# Exploring a minibinder against a MaoC-like protein

The target is a MaoC-like domain-containing protein from Solirubrobacterales.

Target sequence: MAHGPGRPGMTDRRFPGISDVVTQESINAYAELSGDYNPLHVDLEIAAASEFGGTIAHGPISFQSLFRSLTEGLDVEALPAGSSVSVTYRAPVRPGDAVTARIVRPADESAADGALAASCVNQDGVTVLSGSVLLPPA

Starting binder sequence: PSPNLDGILIALGKIADGSDLPGHTFTIDVDRDDEDRGRIDIVARNNETGEVRTETTYVPIPEHLR

Backbone model:
């Protein structure tokens, strides 16, 4: 089930709202890890001239807060086999943004066991990621 | 550190190049490949064009999760 900008369900208390501040340093580190050196992420002069007015994070950087919320809530170091995460990248993340993960039980009673709604929001309340998580049985 | 997260981030980076911009959906499936390693399948869909990219990577399973 795809969720819009509102949250139809209840916050799942297992999963803390992990918040991370994205920095140019962390963006540059991900560029090295991934090999994605698109100037929009790493070249301050080119990015300043772009429609974004400055560098933007790679989309996957926003996933880290969600992943940490999931792993901390499950008290594990890695997502268990059988886990599925489906997220849509909705808005750019800029150096200095604080990205906060939010995980809720869906309001739809027909949702599969272990199904959760997930989002990441910045300090201005803008949704940067949204989607769903399916966790395997315990 | 989480080997599972690092593997996911690396696989996402391999299919980036435009797929890391707004308007893409990422589906990340985590499975066990065998006793000692997990399998991560990532599918990226450009929601505007319908283009799909896929990447599979393998990560070690921490012993306490085996």
């Amino acid at each position: 089930m795809a969720h819009g900008p509102g949250r139809p369900g209840m916050t799942d208390r297992r999963f803390p709202g992990i918040s991370d501040v994205v920095t140019q340093e962390s963006i540059n580190a991900y560029a090295e890890l991934s090999g994605d050196y698109n100037p929009l992420h790493v070249d301050l002069e080119i990015a300043a001239a772009s429609e974004f007015g400055g560098t933007i994070a790679h989309g996957p950087i926003s996933f880290q807060s969600l992943f940490r919320s999931l792993t901390e809530g499950l008290d594990v170091e890695a997502l268990p086999a059988g886990s599925s995460v489906s997220v849509t990248y909705r808005a750019p993340v800029r150096p200095g943004d604080a990205v906060t993960a939010r995980i809720v039980r869906p309001a739809d009673e027909s949702a599969a066991d272990g199904a959760l709604a997930a989002s990441c929001v910045n300090q201005d309340g803008v949704t940067v990621l949204s989607g769903s998580v399916l966790l395997p049985p315990a | 550190p989480s080997p599972n997260l690092d593997g996911i981030l690396i696989a996402l980076g391999k299919i980036a190049d435009g797929s890391d911009l707004p308007g893409h959906t990422f589906t990340i499936d985590v499975d066990r490949d065998d006793e000692d390693r997990g399998r991560i399948d990532i599918v990226a869909r450009n929601n505007e064009t319908g283009e799909v990219r896929t990447e599979t990577t393998y990560v070690p399973i921490p012993e306490h999760l085996r």

All structures and binding effects described here are computed, not measured in a laboratory.

## I8K

Does the binder mutation I8K leave binding intact? No, it is predicted to impair binding severely. In the binder's first helix, I8 rests against target F63 and F67, whereas lysine finds no lasting partner. A charge probably suits this aromatic patch poorly. The starting design remains the template, the best design so far on which each variant is built.

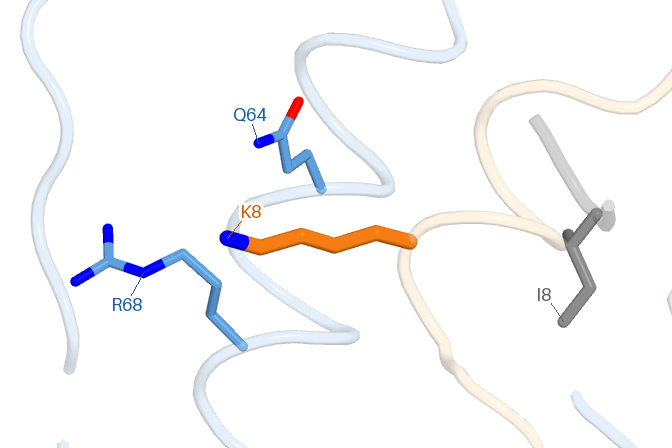
I8K near target Q64 and R68, with the old binder overlaid on the new pose, the old side chain gray, the new orange and target residues blue. In every panel, a dashed line is a polar contact in that particular model; the text follows the consensus of the predictions, so the two can differ.

## T25V

Is binding diminished in the T25V variant? Yes, predicted binding drops. On the binder's first strand, T25 hydrogen-bonds to target T88. Valine is similar in shape and still touches T88, so the missing hydroxyl is the likely cost.

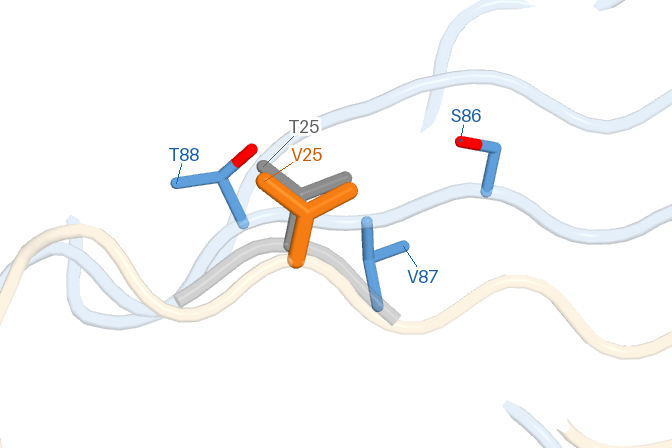
T25V beside target S86, V87 and T88.

## I28K

True or false: I28K strengthens binding? False; modelled binding gets far weaker. This strand position keeps its backbone bond to target V85, but its side chain trades target F63 for F67, and binder V30 loses touch with target L79. Again, a charge seems unwelcome among nonpolar residues.

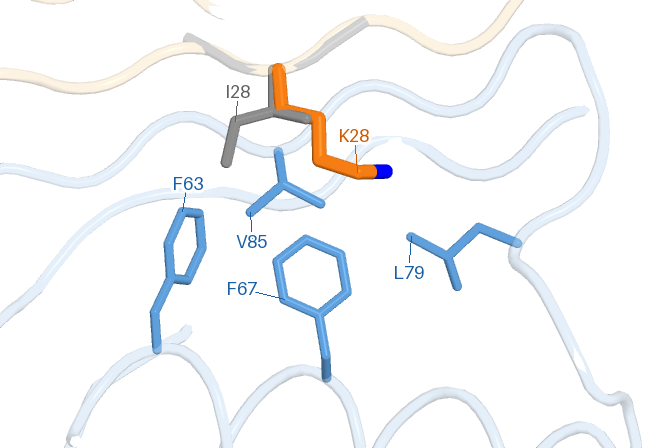
I28K among target F63, F67, L79 and V85.

## S2F

In what direction, if any, would S2F move binding? In neither; the prediction stays put. The binder's opening loop loses a hydrogen bond to the backbone of target E77, and phenylalanine makes no stable contact. That bond may matter little, or a new contact between binder L21 and target F52 may compensate. The template keeps serine.

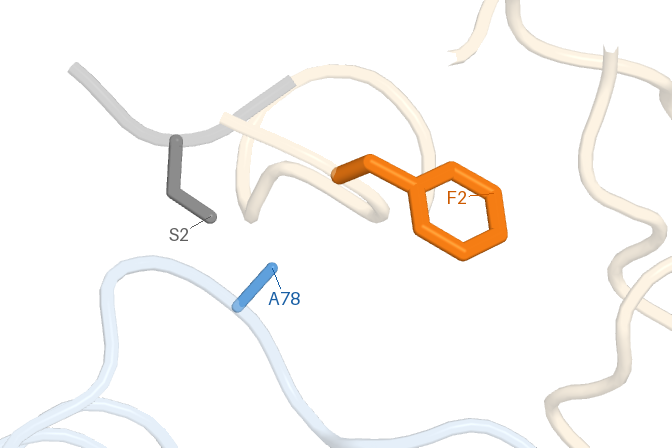
S2F near target A78, with the old binder overlaid on the new pose.

## V30S

Does V30S leave binding intact? Yes, predicted binding is essentially untouched. Serine swaps valine's nonpolar contact with target L79 for hydrogen bonds to the backbone of target L79 and P80, while strand pairing with target G82 and S83 holds. The trade looks even and is not carried forward.

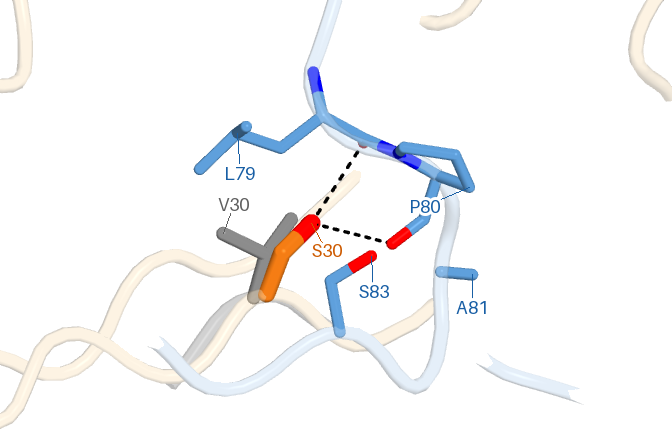
V30S beside target L79, P80, A81 and S83.

## F26V

Is binding diminished in the F26V variant? No; it is predicted to be enhanced. Both residues pair with the backbone of target V87 and lean on target Y89. Nearby, binder A16 now meets target D36, and binder D20 reaches target Y89 and hydrogen-bonds to the backbone of target G59. The smaller side chain may let that binder loop settle closer. F26V joins the template.

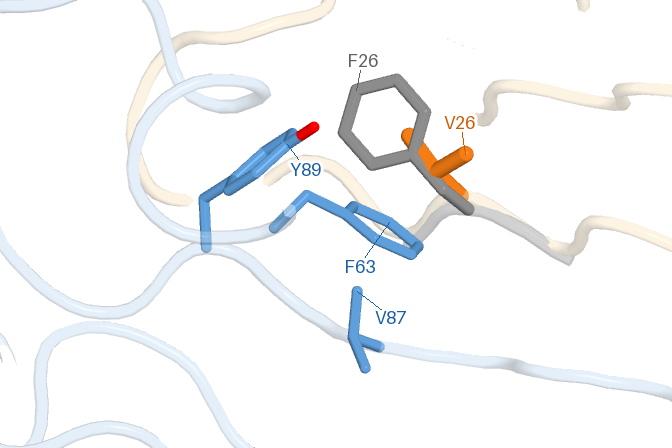
F26V among target F63, V87 and Y89.

## D20E

True or false: D20E strengthens binding? False; computed binding gets weaker. Binder D20 hydrogen-bonds to target H41 and the G59 backbone, nestling against H58, P60 and Y89 despite the like charge of target D36. Glutamate holds none of these contacts, and binder A16 and L21 lose theirs with target D36 and L40. It is probably too long for the niche.

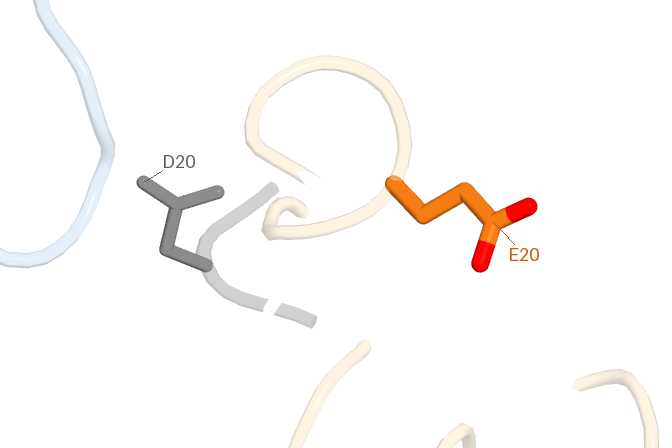
D20E, with the old binder overlaid on the new pose and no target residue near enough to draw.

## V30I

In what direction, if any, would V30I move binding? Upward, the prediction says. Isoleucine keeps the strand pairing and the contact with target L79, and also lies against target S83. Binder N4 gains a hydrogen bond to the target's L79 backbone, though binder L9 and G13 lose contacts. A little more nonpolar bulk may fill the site better. V30I enters the template.

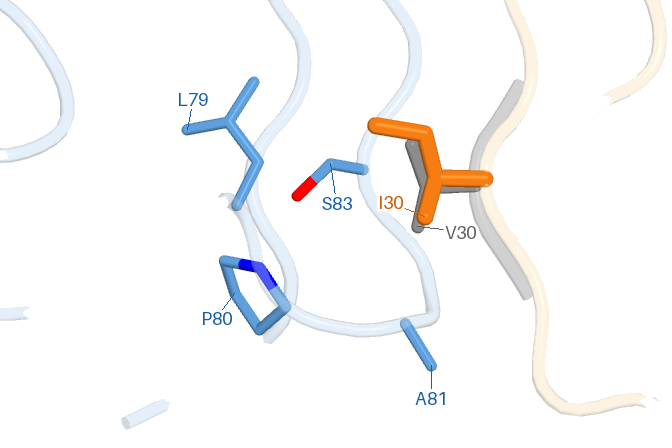
V30I beside target L79, P80, A81 and S83.

## N4Q

Does N4Q leave binding intact? Yes, modelled binding is about the same. In the binder's helix, glutamine preserves the hydrogen bond to target L79 and extends its packing from target A78 to F67 and L79. The wider reach brings no clear benefit, so N4 stays.

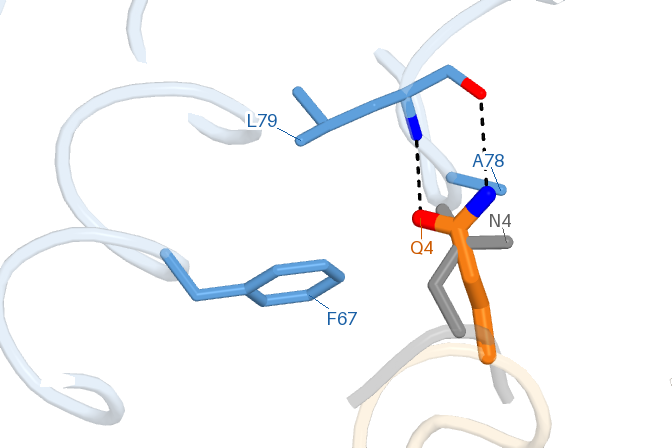
N4Q near target F67, A78 and L79.

## P22E

Is binding diminished in the P22E variant? Yes, it is expected to fall. The binder's loop proline sits against target A91 and P92, while glutamate shifts to target R90. Despite that opposite charge, losing proline's fit or rigidity appears to cost more than glutamate offers.

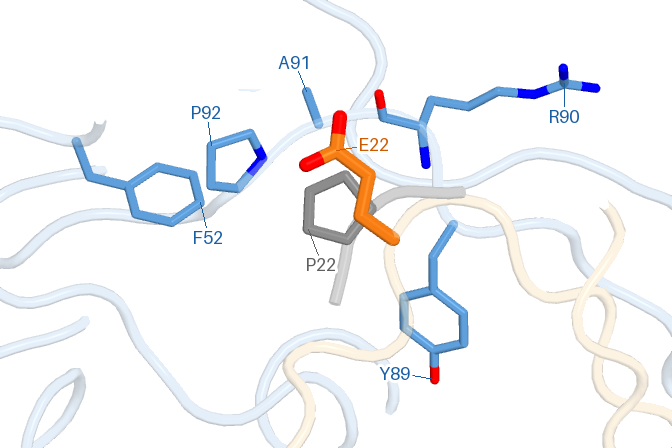
P22E with target F52, Y89, R90, A91 and P92.

## D29T

True or false: D29T strengthens binding? False; predicted binding is essentially unchanged. On the binder's strand, D29 hydrogen-bonds to target S84, whereas threonine only grazes target S83 and S84. The bond seems dispensable, though the template retains D29.

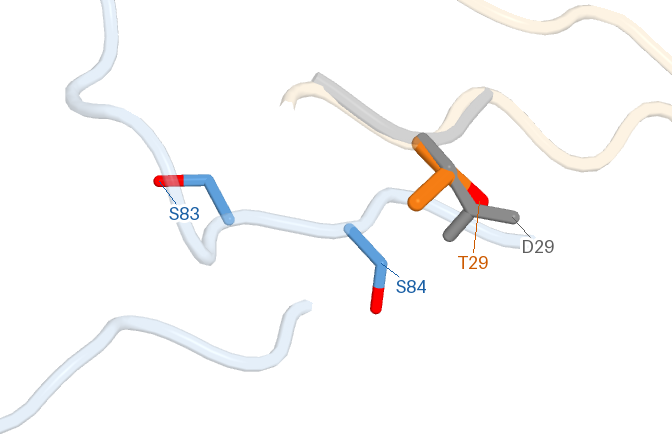
D29T beside target S83 and S84.

## P62G

In what direction, if any, would P62G move binding? Computed binding holds level. Near the binder's tail, proline merely brushes target E77 and glycine has no persistent contact, so there is apparently little to lose. P62 stays.

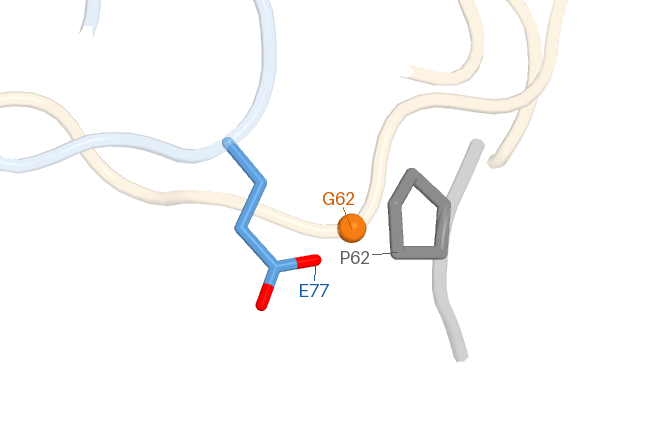
P62G near target E77.

## R32A

Does R32A leave binding intact? Yes, the prediction hardly moves. At the end of the binder's first strand, both residues only skim target A81. Binder H64 and L65 gain contacts with target E77 while binder N4 loses its hold, perhaps balancing out. The template keeps R32.

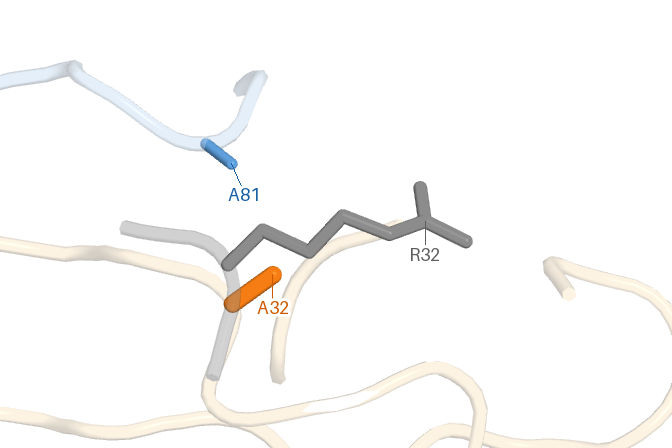
R32A near target A81.

## P22I

Is binding diminished in the P22I variant? Yes, modelled binding declines. Isoleucine preserves proline's contacts with target A91 and P92, yet binder A16 parts from target D36, as it does with P22E. Since charged and nonpolar replacements both fare worse, proline probably helps by shaping the loop.

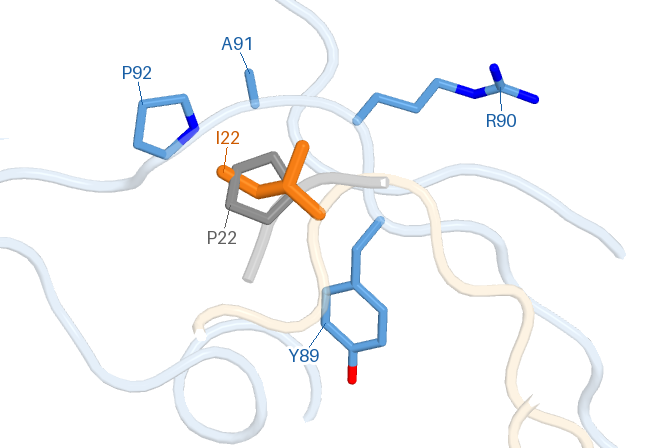
P22I with target Y89, R90, A91 and P92.

## G38W

True or false: G38W strengthens binding? True, predicted binding improves. Glycine on the binder's second strand has no lasting target contact, but tryptophan reaches target A78. Binder P3 takes over from S2 and N4 against that same alanine, and binder H64 hydrogen-bonds to target E77. The large ring plausibly helps cover this target loop. G38W joins the template.

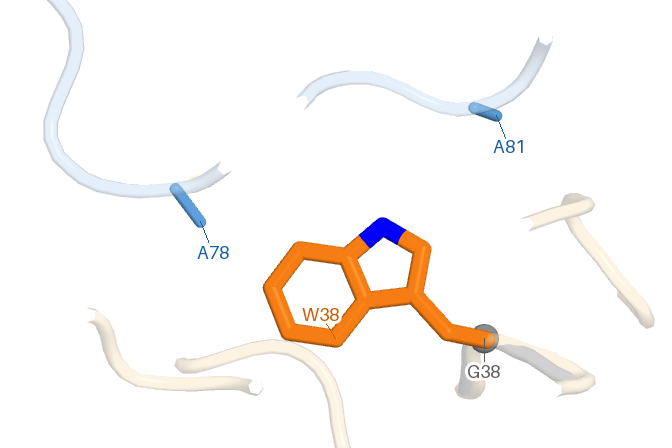
G38W beside target A78 and A81.

## I30F

In what direction, if any, would I30F move binding? Downward, by prediction. Phenylalanine keeps the strand pairing and adds target F67 and S83 to the L79 contact, but binder L9 shifts from target L33 and F63 to P60. With serine tolerated and isoleucine favored here, the ring may be bulky enough to disturb the binder's helix.

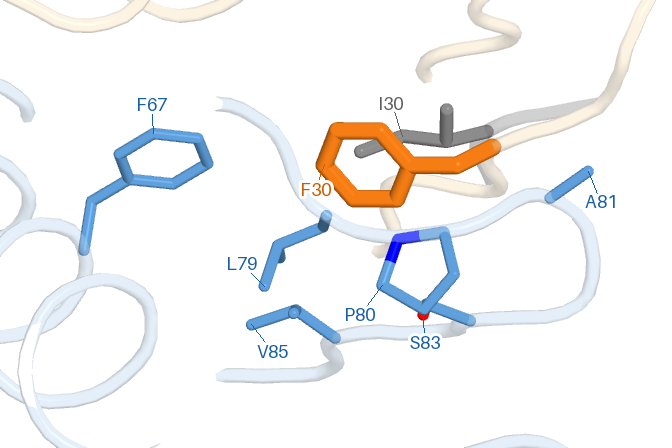
I30F among target F67, L79, P80, A81, S83 and V85.

## G18Y

Does G18Y leave binding intact? Yes, computed binding is much the same. The binder's loop glycine scarcely meets target N38, and tyrosine finds no steady partner. Nearby gains and losses of contact may cancel, and the mutation is not kept.

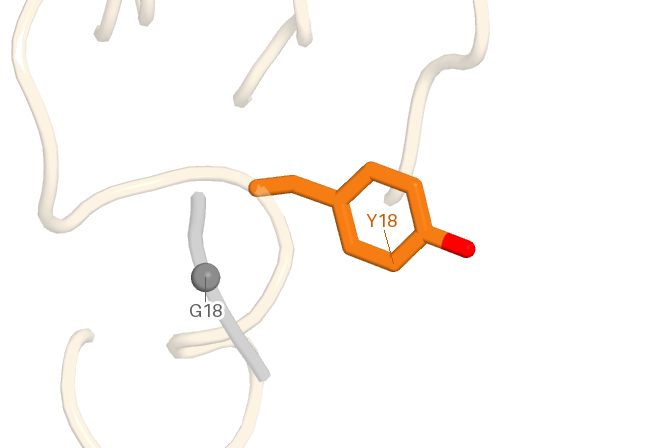
G18Y, with the old binder overlaid on the new pose and no target residue near enough to draw.

## What this target wants from a binder

The best design combines F26V, V30I and G38W, and is predicted to bind far better than the start.

Final binder sequence: PSPNLDGILIALGKIADGSDLPGHTVTIDIDRDDEDRWRIDIVARNNETGEVRTETTYVPIPEHLR

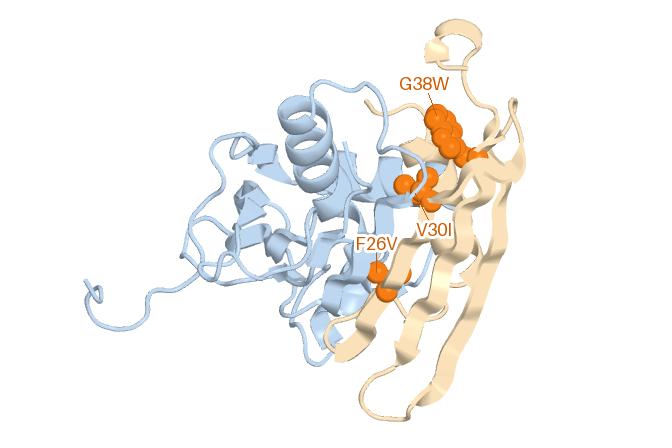
The final complex, with the target pale blue, the binder pale orange and the side chains changed by F26V, V30I and G38W as orange spheres.

The predictions favor a binder strand, positions 23 to 30, whose backbone pairs with the target strand from G82 to Y89. Along it, they prefer threonine's hydroxyl at 25, a compact valine at 26 and a medium-sized isoleucine at 30. Nonpolar binder residues, notably I8 and I28, cover target F67 and F63, while tryptophan at 38 extends the interface to target A78.

In the binder's loop, the favored residues are a short aspartate at 20, bonding to target H41 and G59, and proline at 22. Binder positions 2, 4, 18, 29, 32 and 62 each tolerate the one substitution tried.

For predicted binding, the binder changes to avoid are lysine at 8 or 28 above all, followed by removing the hydroxyl at 25, lengthening D20, replacing P22, or placing phenylalanine at 26 or 30.